Redesigning a nanobody against a bacterial acylphosphatase

The target is an acylphosphatase from unclassified Candidatus Omnitrophota, possibly one domain of the protein: MISRIHLFYSGYVQGVGFRFTAERIALSLGLKGWVKNLRDGRVEVVAEGEKGLLEDFMQQIQKSFLGRYIRDVEVAWEEATGEFESFEIGF

The binder starts as this nanobody: QVQLVESGGGLVQAGDSLRLSCAASGRTFSLYLMGWFRQAPGKERERVASINVRRGRTDYADSVKGRFTISRDNAKRTLYLQMNTLKPEDTAVYYCAADDFNDIRYWGQGTQVTVSS

A model of the two together, with the target as the first chain:
């Protein structure tokens, strides 16, 4: 069963390698979606895959060096669309 | 640690084509994302096109989709923007941008593109 998660990371999360770290973790877990920086200073992630792997993704982000920069994460579970072919990194 | 230098801008007429180049130097092995932005006088800088350096995937702003093509020559460490069917509204200073694996963004100095009607 494929799930979808929509994440907004707040804190000192830009300029610290967040997007590239998230991409590496997502690819290692076989997740599809994207990560990008928002103008308001947050990092936005949309990812699709097995629910347990999506939970692993969030846990690995939090346990990585990034965890100390994260003040808050907004988590929304959504209906998966299957629209992604890969995991992409954006501006 | 990374320098970006744009070239290829100029004055052209509507309907013409133009190819911009961006030469990257320095620690370019650390770059993961490159792209083109543009800024018209009095307006905010806007993303035009991007390319994932490692995987080659591209993305375009709606206003240029189908007319502009971003590409990269890895051997020459050069990013290109092929701009076809130019319109007066494409007039802007075009900037090359790159992000490294630490999310540091580097900017070029810009190259002027002017499209007359």
């Amino acid at each position: 069963m494929i799930s979808r998660i929509h994440l907004f990371y707040s804190g000192y999360v830009q300029g610290v390698g967040f997007r590239f770290t998230a991409e590496r973790i997502a690819l290692s877990l076989g997740l599809k979606g994207w990560v990008k920086n928002l103008r308001d200073g947050r990092v936005e992630v949309v990812a699709e895959g097995e629910k347990g792997l999506l939970e692993d993704f969030m846990q690995q982000i939090q346990k990585s060096f990034l965890g100390r920069y994260i003040r808050d994460v907004e988590v929304a579970w959504e209906e998966a669309t299957g629209e992604f072919e890969s995991f992409e990194i954006g501006f | 640690q990374v320098q970006l230098v744009e070239s290829g801008g100029g004055l052209v007429q509507a309907g013409d084509s133009l190819r911009l180049s961006c030469a990257a130097s320095g620690r370019t092995f650390s770059l993961y994302l490159m792209g083109w932005f543009r800024q018209a006088p009095g307006k905010e800088r806007e993303r035009v096109a991007s390319i994932n350096v490692r995987r080659g995937r591209t993305d375009y702003a709606d206003s240029v989709k189908g007319r502009f093509t971003i590409s990269r020559d890895n051997a020459k460490r050069t990013l290109y923007l092929q701009m076809n069917t130019l319109k007066p509204e494409d007039t802007a200073v075009y900037y090359c941008a790159a992000d490294d694996f630490n999310d540091i963004r580097y900017w070029g100095q810009g190259t002027q593109v002017t499209v007359s009607s």

Residues are numbered sequentially along each chain, without an antibody numbering scheme. The target's site includes a loop from Gln14 to Gly17, a helix bearing Arg19, Phe20, Glu23 and Leu27, and a tail running from the acidic Glu85 and Glu88 to the hydrophobic Ile89 and Phe91. None of these binders has been made or assayed, so every structure and outcome is a prediction.

Each round modifies the reference, meaning the best design so far, and is compared with it. Replacements always refer to the binder.

Round 1 tries D100G and R105N in CDR3. Asp100 has no steady contact, while Arg105 rests on the target's Phe91, near the like-charged Arg19. The modelled interaction gets much weaker, leaving no reliable pose, and the pair is dropped. Glycine might loosen the loop, but the cause cannot be assigned.

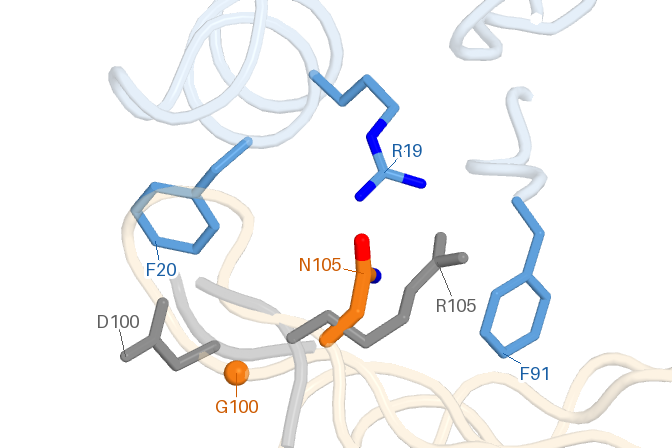
R105N and D100G near the target's Arg19, Phe20 and Phe91, with old side chains gray, new ones orange and target residues blue. Only one of the repeated predictions is pictured each time, with dashes for its possible hydrogen bonds; the text follows the consensus of the predictions, so the two can differ.

Round 2 combines R105Y, at that same arginine, with G35K in CDR1, where glycine grazes the target's Phe91. This design is far less likely to bind, by the model, and is discarded. No trustworthy pose emerges; perhaps lysine does not fit the space glycine leaves.

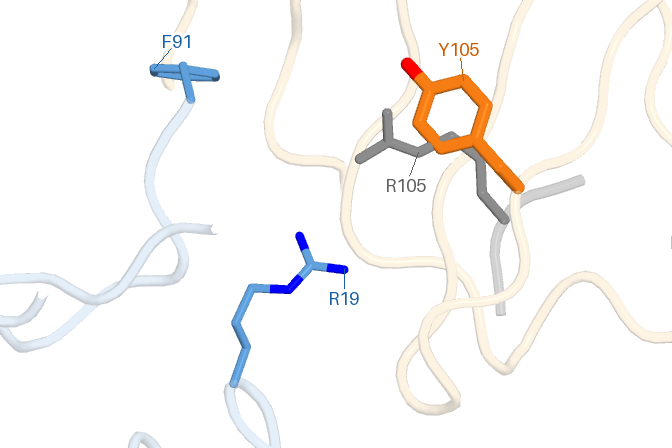
R105Y with the target's Arg19 and Phe91.

Round 3 makes F101V and D103M in CDR3. Phe101 lies against the target's Phe20. Asp103 forms a salt bridge with the target's Arg19 and hydrogen bonds to the backbone of Gly17 and Phe18. The pair is predicted to be strongly deleterious, so the reference stands. The pose is uncertain, but valine offers less surface than a ring, and methionine cannot reproduce a carboxylate's bonds.

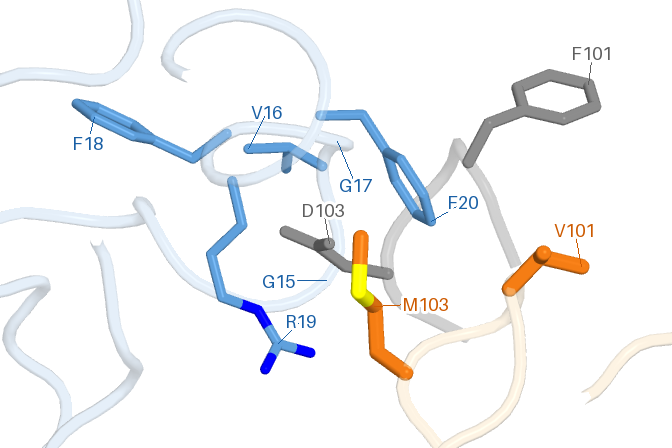
D103M and F101V beside target residues Gly15 through Phe20.

Round 4 brings S50D and R57L to CDR2. Ser50 touches the target's Phe91, while Arg57 pairs with Glu85 and Glu88 and hydrogen bonds to Ser86. The modelled interface deteriorates, and neither is kept. Asp50 still meets Phe91, Leu57 only skims the tail, and the binder's Asp59 sits near the target's Glu88. Adding negative charge while removing positive charge probably suits this acidic stretch poorly.

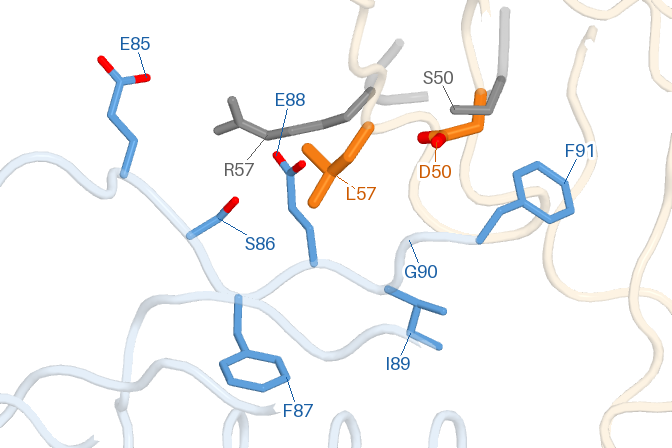
R57L and S50D along target residues Glu85 through Phe91.

Round 5 tries R54L and R57G, replacing one CDR2 arginine with no steady contact and the one bridging to the target's glutamates. The change is predicted to be neutral, and the reference stays. Leu54 brushes the target's Phe20, Gly57 brushes Glu88, and the binder's Leu33 reaches Ile89. Arg57's salt bridges thus look dispensable, at least in this combination.

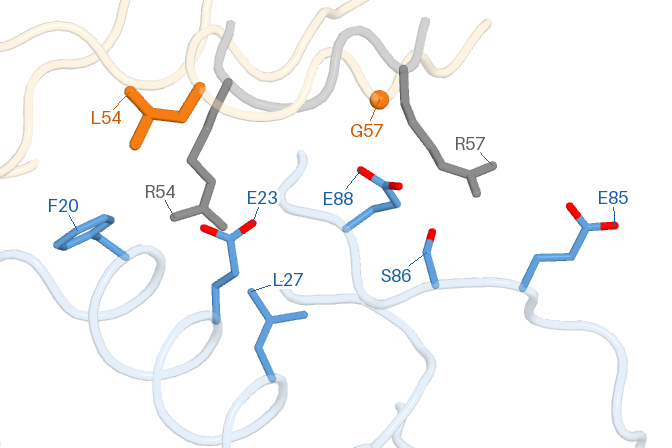
R57G and R54L with the target's Phe20, Glu23, Leu27, Glu85, Ser86 and Glu88.

Round 6 makes D99Y and D100T in CDR3. Asp99 pairs with the target's Arg19 and touches Phe91, whereas Asp100 has no regular partner. The modelled interaction gets weaker, and both are dropped. There is no dependable pose to inspect, though tyrosine cannot supply the charge that matched Arg19.

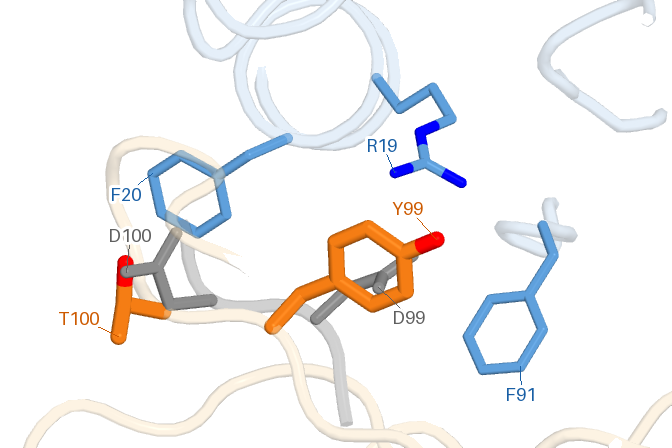
D99Y and D100T near the target's Arg19, Phe20 and Phe91.

Round 7 pairs Y32L in CDR1 with I104G in CDR3. Tyr32 leans on the target's Phe20, and Ile104 has no steady contact. The modelled interface improves, making this the new reference. Leu32 touches both Phe20 and Ile89, so a branched hydrocarbon may fit between them better than a ring. Gly104 makes no contact but could help reshape its loop, as neighboring Asp103 gains a bond to the target's Gly15 backbone.

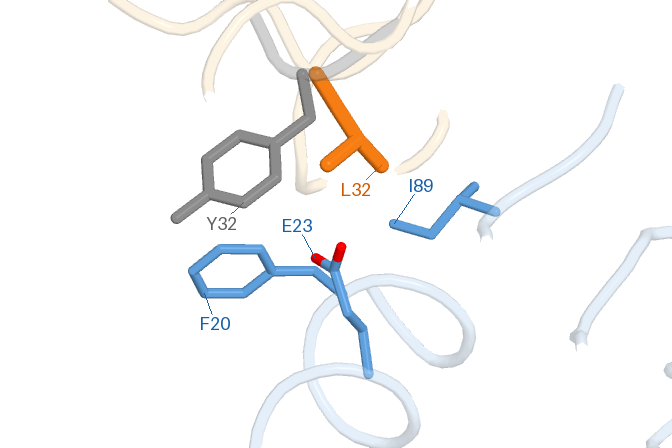
Y32L with the target's Phe20, Glu23 and Ile89.

Round 8 tries R54Y and D103N. Arg54 now grazes the target's Phe20, and Asp103 bonds to the backbone from Gly15 to Gly17 while pairing with Arg19. The design is less likely to bind, by the model, and is set aside. Tyr54 finds no steady partner, and Asn103 only brushes the target's Gln14 and Asn37. Asparagine is nearly aspartate's shape, which suggests that charge matters here.

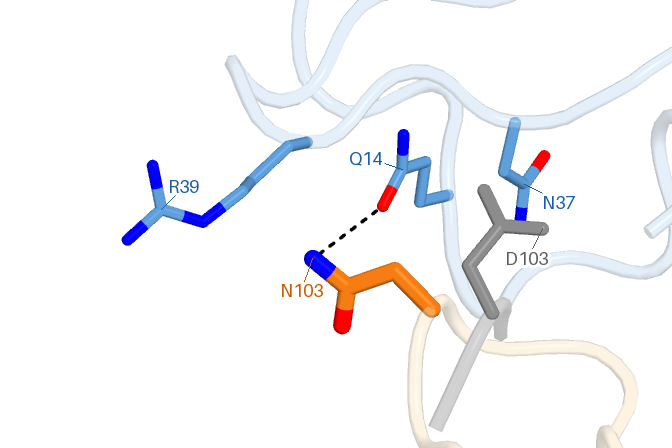
D103N, with the old binder laid onto the new pose, near the target's Gln14, Asn37 and Arg39.

Round 9 replaces the same two residues, with the same contacts, using R54N and D103Y. The modelled interaction gets much weaker, and the reference holds. Neither new residue keeps a steady contact, and the binder's Leu32 loses the target's Ile89. The likely explanation is again that a loop of backbone amides beside an arginine prefers a small anion.

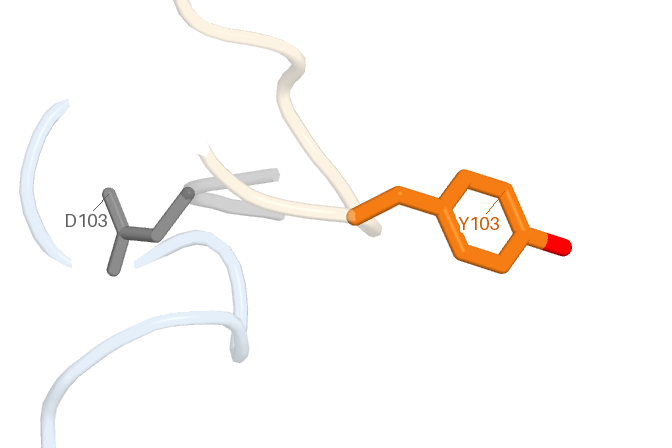
D103Y, with the old binder laid onto the new pose and no target residue close enough to draw.

Round 10 makes L33M and R57F. Leu33 in CDR1 covers the target's Gly90 and Phe91, and Arg57 pairs with Glu85 and Glu88. These are predicted to be deleterious and are not kept. Met33 adds contact with Ile89, while Phe57 lies on Ser86 and Glu88 without salt bridges. Since glycine was tolerated at 57, lost charge is an incomplete explanation; a greasy group may sit badly against this polar stretch.

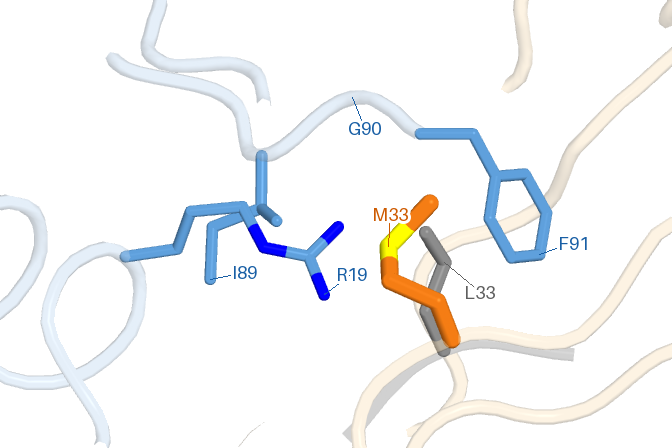
L33M with the target's Arg19, Ile89, Gly90 and Phe91.

Round 11 introduces A97W and N102F in CDR3. Ala97 just reaches the target's Phe91, and Asn102 skims Gly15 through Gly17. The design is more likely to bind, by the model, and becomes the reference. Trp97 settles against Phe91, plausibly enclosing that ring better, while Phe102 only grazes Gly15. The binder's Asp103 also trades its bond to the target's Gly17 for one to Asn37, so the credit cannot be divided.

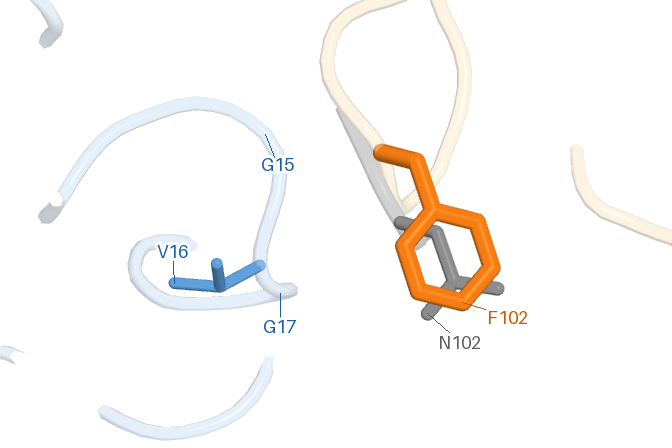
N102F beside the target's Gly15, Val16 and Gly17.

Round 12 tries S30L in CDR1 and R105Q. Ser30 has no steady contact, and Arg105 now only brushes the target's Phe91. The pair is predicted to be beneficial and joins the reference. Neither new side chain holds a contact, although the binder's Arg54 now rests on the target's Phe20. The contacts do little to explain the gain.

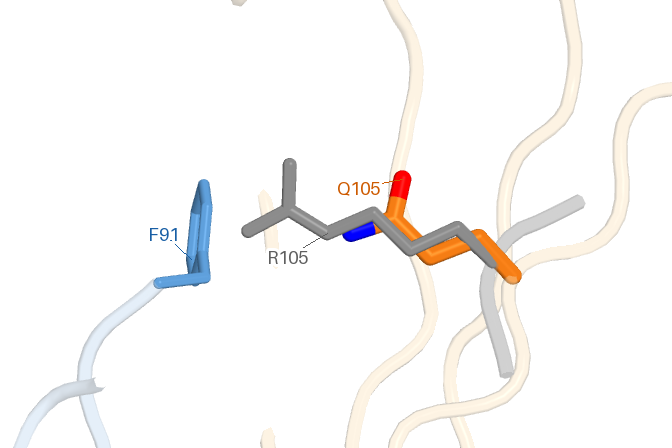
R105Q with the target's Phe91.

Round 13 makes L33I and D99A. Leu33 spans the target's Ile89 and Phe91, and Asp99 pairs with Arg19. The modelled interface deteriorates sharply, so both are rejected. Ile33 and Ala99 each touch Phe91, but the Ile89 contact and the salt bridge are gone, and the binder's Arg47 leaves Phe91. Together with round 6, this suggests that position 99 needs its charge.

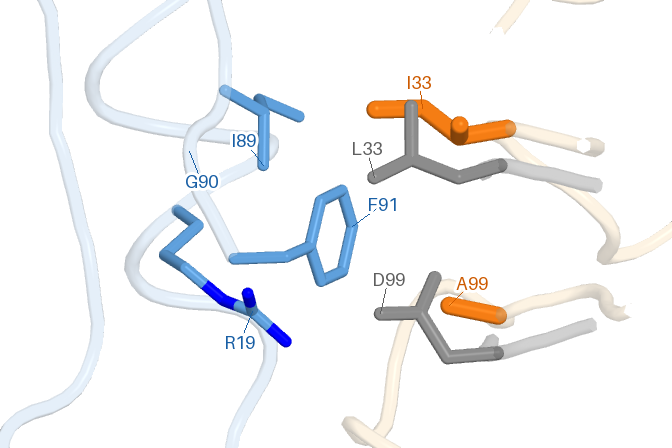
L33I and D99A with the target's Arg19, Ile89, Gly90 and Phe91.

Round 14 applies L32D and R54V to two residues that both rest on the target's Phe20. The design is far less likely to bind, by the model, and is dropped. No credible pose results. Aspartate is the likelier culprit, since it puts a charge against an aromatic ring and near the target's Glu23.

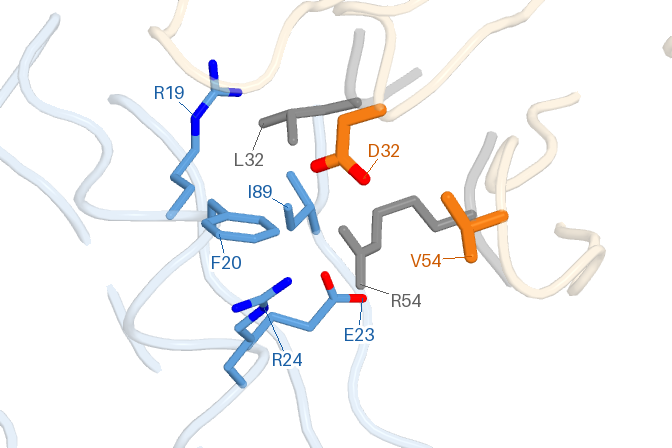
L32D and R54V among the target's Arg19, Phe20, Glu23, Arg24 and Ile89.

Round 15 combines L31I in CDR1 with N52Y in CDR2. Leu31 has no steady contact, and Asn52 hydrogen bonds to the target's Glu23. The modelled interaction gets weaker, leaving the reference unchanged. Ile31 finds no partner, while Tyr52 keeps the Glu23 bond and adds contact with Ile89. Its bulk may displace neighbors, as the binder's Arg54 loses Phe20 and Arg55 loses Leu27 and Ser86.

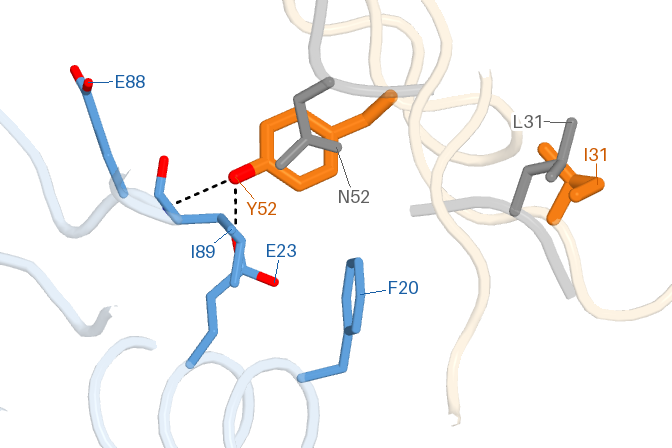
N52Y and L31I with the target's Phe20, Glu23, Glu88 and Ile89.

Round 16 pairs N52Y, again replacing Glu23's partner, with G56D at a CDR2 position lacking steady contact. The predicted effect is neutral, and neither is adopted. Asp56 has no partner, and Tyr52 now bonds to the target's Glu88 and Ile89 backbone. These gains may be offset by the binder's Arg54 losing Phe20 and Arg55 losing its Glu88 salt bridge.

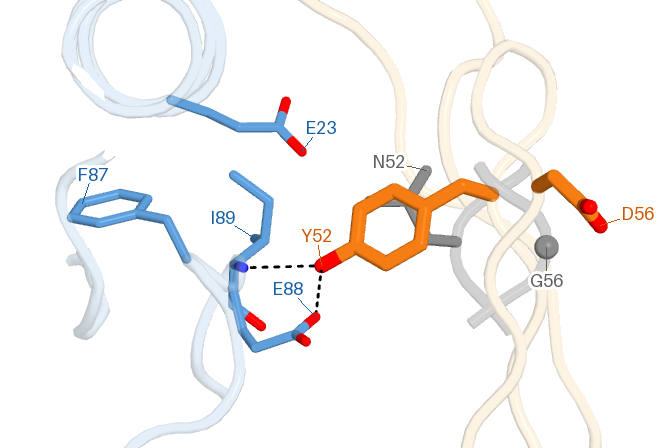
N52Y and G56D with the target's Glu23, Phe87, Glu88 and Ile89.

Round 17 makes the same N52Y replacement alongside F29S in CDR1, where phenylalanine has no steady contact. The modelled interface deteriorates, and the pair is discarded. Ser29 stays clear of the target, and Tyr52, Arg54 and Arg55 behave as in round 15. Tyrosine here seems to trade contacts rather than add them.

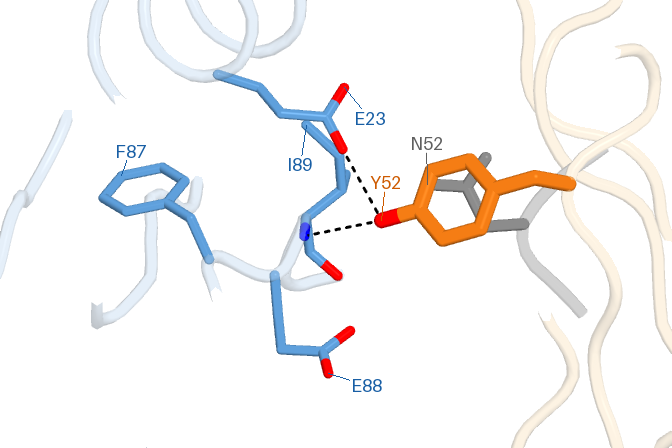
N52Y beside the target's Glu23, Phe87, Glu88 and Ile89.

The best design overall comes from round 12 and carries S30L, Y32L, A97W, N102F, I104G and R105Q. With a confidently modelled interface, it is predicted to be far more likely to bind than the starting nanobody.

Its sequence is: QVQLVESGGGLVQAGDSLRLSCAASGRTFLLLLMGWFRQAPGKERERVASINVRRGRTDYADSVKGRFTISRDNAKRTLYLQMNTLKPEDTAVYYCWADDFFDGQYWGQGTQVTVSS

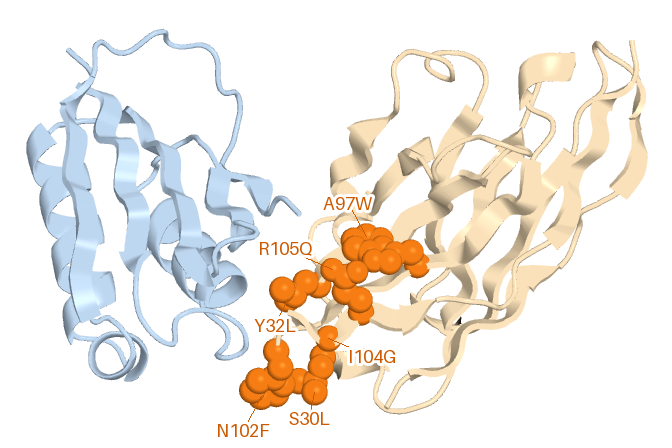
The whole final complex, with the target pale blue, the binder pale orange and side chains that differ from the start as orange spheres.

For this target, the predictions favor aspartates at binder positions 99 and 103, both facing the target's Arg19, with Asp103 also bonding to the Gly15 loop. They favor hydrophobic cover for two target rings: Leu32 and Phe101 on Phe20, and Leu33, Phe37 and Trp97 around Phe91. In CDR2, the favored design keeps a compact Asn52 bonded to the target's Glu23, and Arg55 pairing with Glu23 and Glu88. Because replacements came in pairs, each preference is an inference. The predictions argue against removing either aspartate, placing an acid at binder position 32 or 50, or putting a bulky hydrophobic residue at 57, against the target's acidic tail.